The target was a cupin 2 conserved barrel domain protein from Methanomicrobiales.

Target sequence: MYHKNNKDAFDKGVVFFSDIEIESDKKEWYEHPACKGVFLKDLVTGKDTDGRFSYHLVRVQKNCEVMDHDHETQWEFNRVIGGKGVFLMGDKEIVLAPGQTFVTPPKIHHTVSAYDDELSLLAVFIPALA

Starting minibinder sequence: GLTKPEQVQVIINDLDATGMRLLAAFRRARAGLSKDSPEAKRIVRNHRKASRKAREKHEREAAAVLGRPVNFF

Predicted structure:
Amino acid sequence: MYHKNNKDAFDKGVVFFSDIEIESDKKEWYEHPACKGVFLKDLVTGKDTDGRFSYHLVRVQKNCEVMDHDHETQWEFNRVIGGKGVFLMGDKEIVLAPGQTFVTPPKIHHTVSAYDDELSLLAVFIPALA
Amino acid sequence: GLTKPEQVQVIINDLDATGMRLLAAFRRARAGLSKDSPEAKRIVRNHRKASRKAREKHEREAAAVLGRPVNFF
Repeated sequence: MYHKNNKDAFDKGVVFFSDIEIESDKKEWYEHPACKGVFLKDLVTGKDTDGRFSYHLVRVQKNCEVMDHDHETQWEFNRVIGGKGVFLMGDKEIVLAPGQTFVTPPKIHHTVSAYDDELSLLAVFIPALA
Repeated sequence: GLTKPEQVQVIINDLDATGMRLLAAFRRARAGLSKDSPEAKRIVRNHRKASRKAREKHEREAAAVLGRPVNFF
């Protein structure tokens, strides 16, 4: 099923495993406990993958930021689906736009912020974050 | 008085306000500079350091309230 716009293609659909299906629109969005305007949806968690990876949808509302942080053990992969923003790592500034991917190794501090449009990301953590 | 979860929420609300202020200041300072110029790189580093300091400070405050380590991420 092709969705009419990027919001539907981002937020809806089904994750197919060999023996289970995970419906995206039945998972709840929740706000990041420490970052205003940053919302997460846990599509695939460590319970589904025996801890091997987790897969999430991320929305960063306009003019909001995932503050500078790292993850002790996880590689983090993010694909930009919608919006524009900036990824900061070290002294590097990478403009984010749909189709771009950024990867952060464990222990590498970074920020992700949205410009004047909401930023939509597909995020994978290896090993699982949640 | 506030419960411990309510005290932590006050700390988080302050961090949120701080983060929004830092982002706005970063965007103002960054505006009009060439990408990857020495000035832009310095502003990027300064923003990341300020963001990290704010987060770590508030994590320490929350840890003191809860009596255990806190990592917001």

All structures and effects on binding described here were computed rather than measured, and may be mistaken.

The first candidate changed binder leucine 23 to phenylalanine and serine 51 to aspartate, and ranked lower than the starting design. Phe23, on the first helix, kept the leucine's contacts with target Asn63, Cys64 and Glu65 and also reached Ser113 and Tyr115. Asp51, on the second helix, retained a hydrogen bond to the backbone of target Asp68 but brought a negative charge near Glu65. Repulsion may have outweighed the added packing.

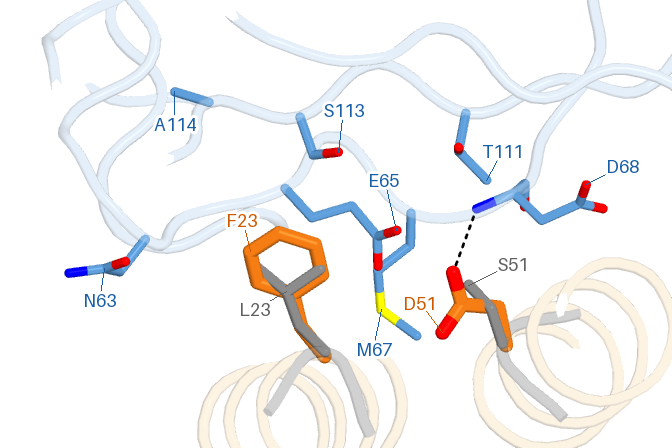
Leucine 23 to phenylalanine and serine 51 to aspartate near target Asn63, Glu65 and Asp68, with old side chains gray, new ones orange and target residues blue. Here and below, any dashes link polar atoms that lie close in one sampled model; the text goes by what most predictions agree on, which may be fewer bonds.

Substituting binder arginine 52 to methionine and phenylalanine 73 to valine was predicted to impair binding. Met52 still lay against target Asp68 and His109 but lost the hydrogen bond to His109. At the binder's C-terminus, Phe73 had touched target His32, Cys35, Val66, Met67 and His69, whereas the smaller valine reached only His69. Either loss could have contributed.

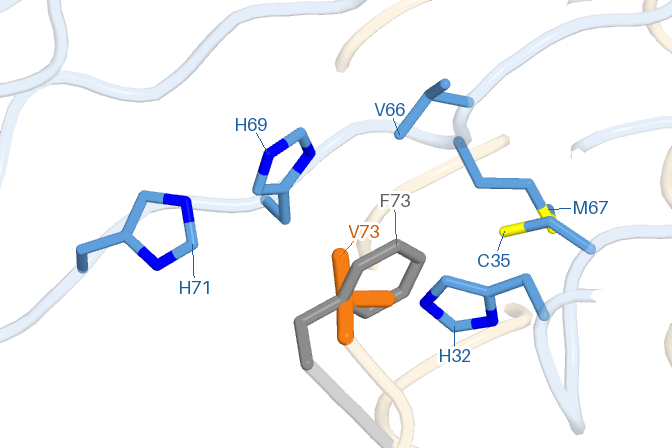
Phenylalanine 73 to valine, with target His32, Cys35, Met67 and His69.

With binder glycine 19 changed to alanine and leucine 23 to asparagine, the design scored below the start. Ala19 added a methyl group against target Met67. Asn23 hydrogen-bonded to the backbone of target Asn63 but gave up the leucine's packing on Asn63 and Cys64, possibly a poor exchange. Binder Ser51 also lost its bond to target Asp68.

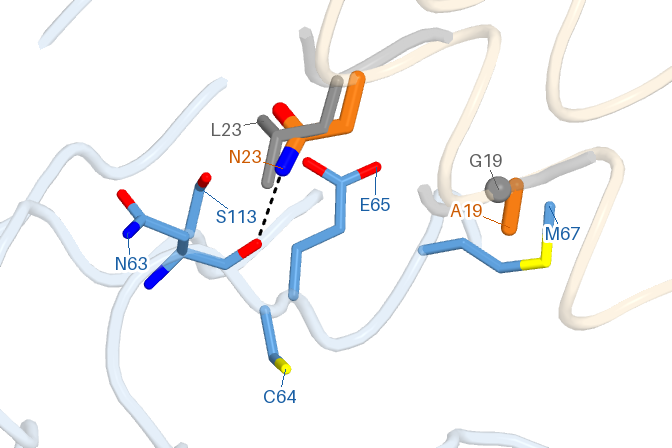
Leucine 23 to asparagine and glycine 19 to alanine, with target Asn63, Cys64, Glu65 and Met67.

Binder methionine 20 to glutamine, paired with phenylalanine 26 to tyrosine, was predicted to improve binding. Tyr26 preserved the ring's contact with target Leu88, and its hydroxyl added a hydrogen bond to Glu93. Position 20 only grazed the target with either side chain. The new bond was a plausible cause, although neither substitution was tested alone. This candidate became the working design.

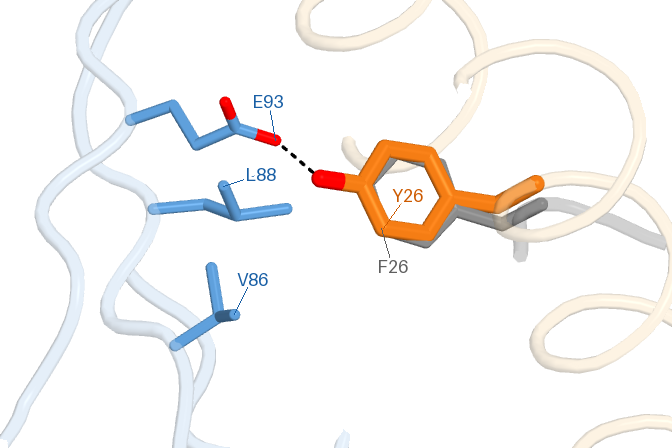
Phenylalanine 26 to tyrosine, with target Val86, Leu88 and Glu93.

Predicted binding was much weaker after binder arginine 52 to tyrosine and arginine 55 to phenylalanine. Tyr52 maintained packing on target Asp68 and His109. Phe55 moved to target Ala34 and Met67, abandoning the arginine's contact with His69 and its hydrogen bond to the Asp68 backbone. Removing positive charge beside this acidic residue probably added to the cost.

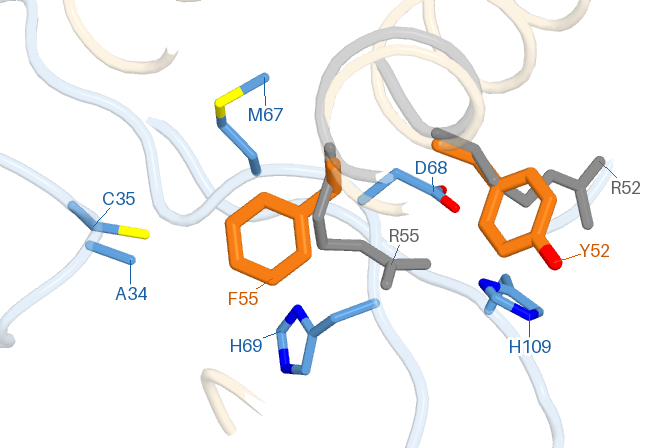
Arginine 55 to phenylalanine and arginine 52 to tyrosine, with target Met67, Asp68, His69 and His109.

A candidate carrying binder arginine 27 to tyrosine and arginine 45 to isoleucine ranked higher and became the working design. Tyr27 barely reached the target, forfeiting hydrogen bonds to Asn63, Ser113 and the Ala114 backbone. Ile45 stayed against target Asp91 without the former salt bridge. These local losses did not explain the gain. Elsewhere, binder Leu2 and Ile11 met target Tyr115, while binder Leu15 and Asp16 left target Met67 and Lys36, suggesting a shifted fit.

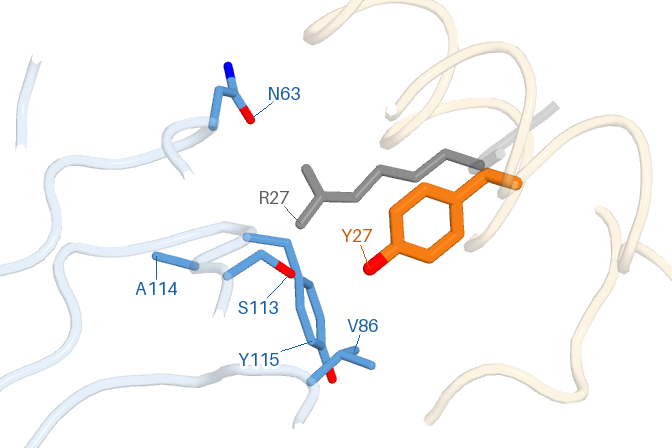
Arginine 27 to tyrosine, with target Asn63, Ser113, Ala114 and Tyr115.

Changing binder aspartate 16 to arginine and arginine 48 to methionine was predicted to be tolerated, with little net effect. Where aspartate had made no stable contact, Arg16 formed a salt bridge with target Glu31 and hydrogen bonds to the backbone of His32 and Pro33. Met48 surrendered a salt bridge to target Asp68 and a bond to the Gly90 backbone, and instead lay against Leu88, His109, His110 and Thr111. Gains and losses may have cancelled, and the working design was kept.

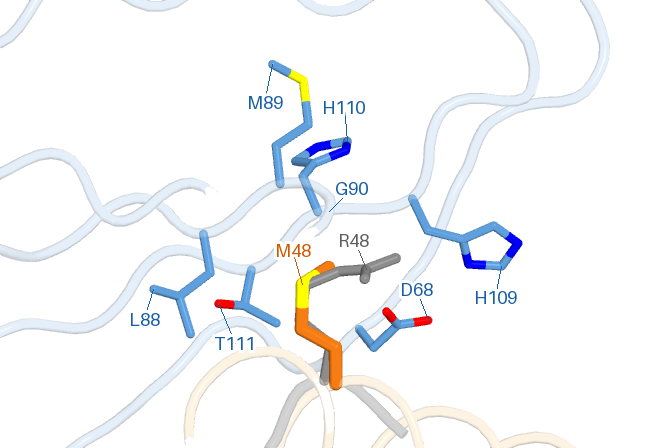
Arginine 48 to methionine, with target Asp68, Leu88, Gly90, His109 and Thr111.

The combination of binder tyrosine 26 to phenylalanine and arginine 48 to phenylalanine scored far below the working design. Phe26 lost the hydrogen bond to target Glu93. Phe48 packed broadly, including on target Asp68, Leu88 and His109, but could not replace the arginine's polar interactions. Since methionine had also lacked these, the rigid ring may have suited the site less well than a flexible chain.

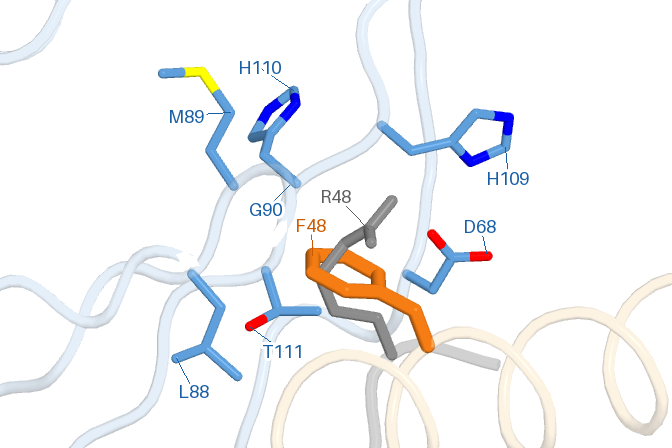
Arginine 48 to phenylalanine, with target Asp68, Leu88, Met89, His109 and His110.

Binder arginine 30 to serine, together with arginine 55 to phenylalanine, was predicted to be strongly damaging. Serine was too short to engage target Glu93 well, and the salt bridge disappeared. Phe55 again settled on target Ala34 and Met67 without bonding to the Asp68 backbone. Both candidates containing Phe55 had thus fared badly, each alongside the loss of another arginine.

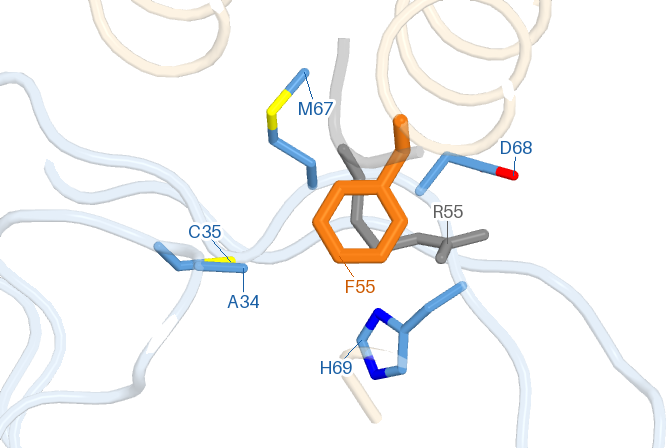
Arginine 55 to phenylalanine, with target Ala34, Met67, Asp68 and His69.

When binder leucine 15 was changed to glutamine and arginine 52 to tyrosine, the design ranked much lower. Gln15 left target Asn63, packed on Met67 and hydrogen-bonded to the Ala34 backbone. Tyr52 stayed against target Asp68 and His109 but lacked the salt bridge that Arg52 made with Asp68 in the working design. This suggested that packing at position 52 could not make up for the arginine's polar end.

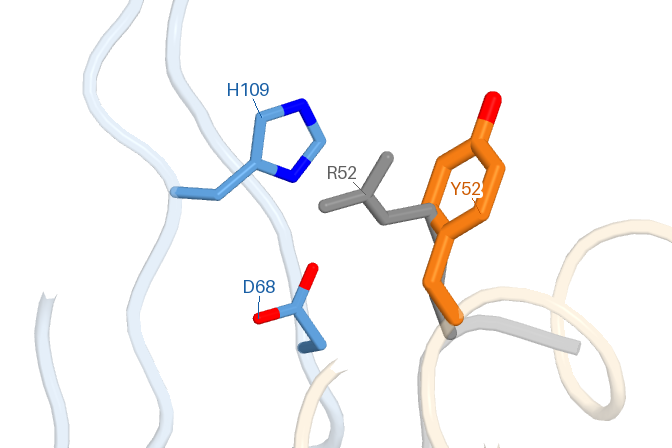
Arginine 52 to tyrosine, with target Asp68 and His109.

Another candidate changed binder arginine 30 to lysine, histidine 47 to tyrosine, arginine 48 to proline and phenylalanine 73 to leucine. Its predicted binding was far weaker, and the complex could not be modelled reliably, so its contacts were unknown. The replaced residues had included those bonding to target Glu93, Glu65 and Asp68. Proline, which lacks a backbone amide hydrogen, may also have disrupted the second helix.

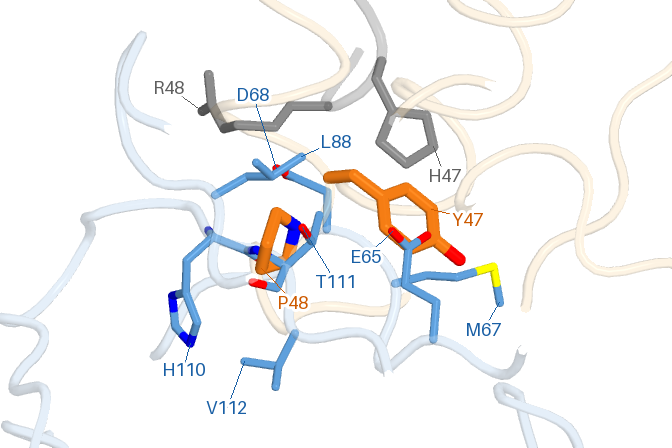
Arginine 48 to proline and histidine 47 to tyrosine, laid onto the working design's pose near target Glu65, Asp68 and Leu88.

Combining binder aspartate 16 to arginine, tyrosine 26 to phenylalanine, tyrosine 27 to arginine and arginine 48 to methionine was predicted to be advantageous, and gave a new working design. Arg16 again engaged the target loop from Glu31 to Lys36, and Met48 packed on target Leu88, Met89, Gly90, His109 and His110. Phe26 dropped the bond to target Glu93, while Arg27 recovered its bonds to Asn63, Ser113 and Ala114. Because Arg16 and Met48 alone had been about neutral, the reversions at positions 26 and 27 made the difference in this setting, plausibly through those recovered bonds.

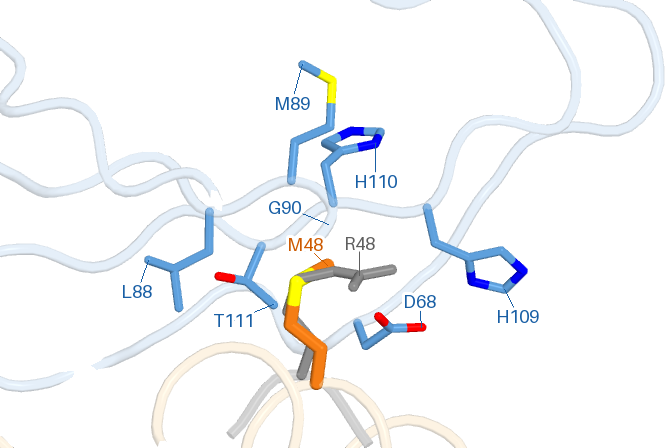
Arginine 48 to methionine, with target Leu88, Met89, Gly90, His109 and His110.

Binder phenylalanine 26 to tyrosine and arginine 52 to valine together scored below this working design. Tyr26 regained its hydrogen bond to target Glu93. The short Val52 touched only target Asp68, losing both packing and a hydrogen bond at His109, and nearby binder Ser51 lost its bond to the Asp68 backbone. Tyr26 had earlier accompanied a gain, so valine was the likelier liability.

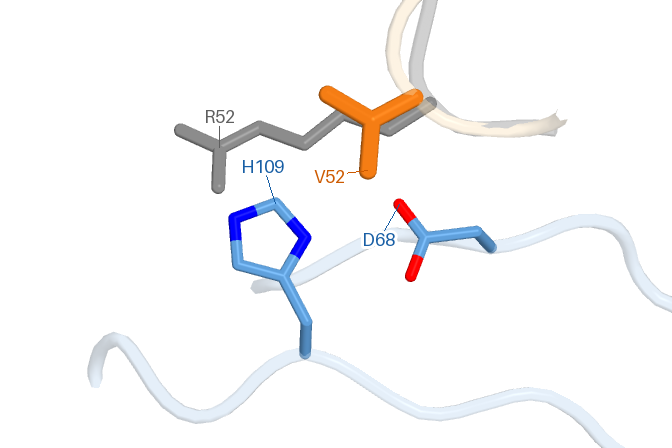
Arginine 52 to valine, with target Asp68 and His109.

Substituting binder serine 51 to lysine and phenylalanine 72 to alanine was predicted to impair binding severely. Lys51 gained a salt bridge with target Glu65 but lost the serine's bond to the Asp68 backbone. Ala72 removed a ring that had rested on target Pro33 and Ala34, and binder Ile12 and Leu15 lost contact with the same residues. A looser hold on that loop may have outweighed the new charge pair.

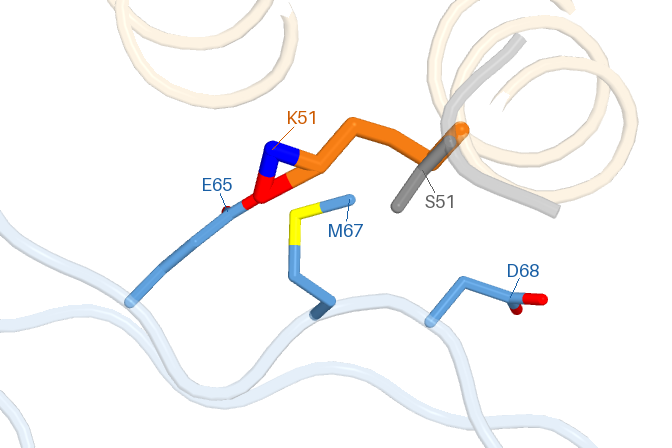
Serine 51 to lysine, with target Glu65, Met67 and Asp68.

A candidate with binder arginine 16 to methionine, lysine 35 to methionine, lysine 41 to asparagine and arginine 52 to glutamate ranked far lower. Met16 lost the polar bonds to target Glu31, His32 and Pro33. Asn41 no longer held target Asp91, and Glu52, now sharing the charge of target Asp68, made no lasting contact. Met35, in the loop between the helices, met target Lys26, Lys27 and Glu28, far from its former neighbour Glu93, indicating that the binder had moved.

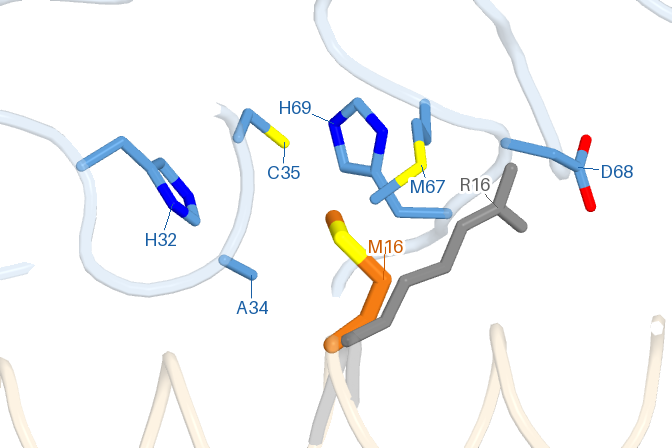
Arginine 16 to methionine, with the previous binder laid onto the new pose near target His32, Cys35 and His69.

Predicted binding was weaker with binder arginine 30 changed to tryptophan and alanine 54 to leucine. Trp30 lay against target Glu93 but could not form the arginine's salt bridge. Leu54 packed on target Met67, which alanine had only brushed, while binder Arg55 lost contact with target His69. The added hydrophobic surface apparently did not offset these losses.

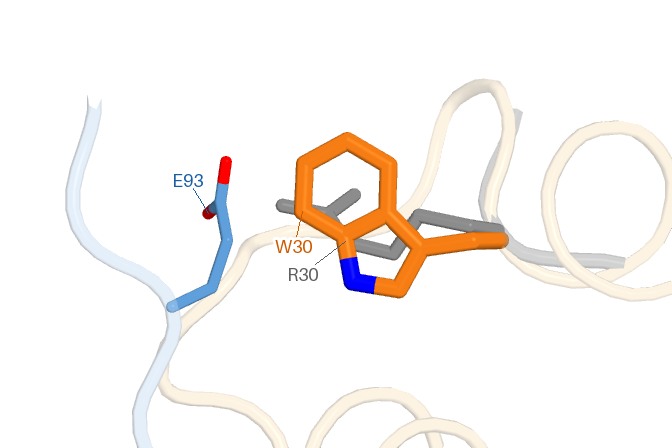
Arginine 30 to tryptophan, with target Glu93.

The best design was the working design carrying Arg16, Gln20, Ile45 and Met48, with Phe26 and Arg27 restored. It ranked far above the start, and its interface was predicted with confidence.

Final sequence: GLTKPEQVQVIINDLRATGQRLLAAFRRARAGLSKDSPEAKRIVINHMKASRKAREKHEREAAAVLGRPVNFF

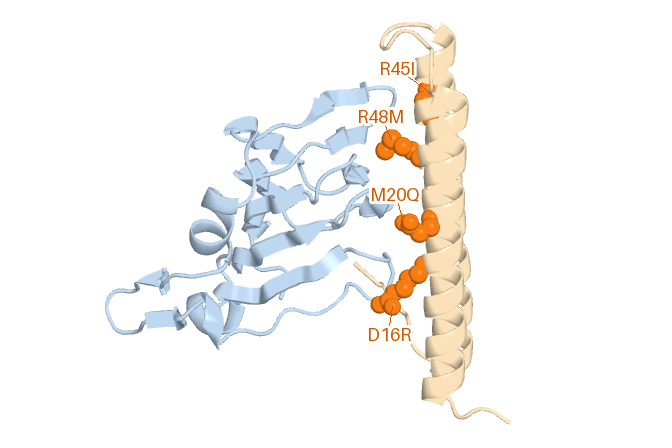
The final complex, with the target pale blue, the binder pale orange and side chains that differ from the start as orange spheres.

Overall, the predictions favored arginines facing the target's acidic and polar groups: binder Arg16 at Glu31 and the adjoining backbone, Arg30 at Glu93, and Arg52 and Arg55 around Asp68, His69 and His109. Binder Arg27, bonded to target Asn63 and Ser113, suited the final design, although an earlier one had improved without it. Polar Ser51 and His47 on the binder supplied bonds to target Asp68 and Glu65.

The favored packing came from binder Leu23 on target Cys64 and Glu65, an aromatic ring at position 26 on target Leu88, flexible Met48 between target Leu88 and His109, and binder Phe72 and Phe73 against the target's Pro33 and Met67 loops. The predictions argued against acidic residues at binder positions 51 and 52, phenylalanine or proline at 48, smaller C-terminal side chains, and replacing the arginines at 30, 52 or 55. Because substitutions were always tested in groups, these preferences for single positions remained inferences.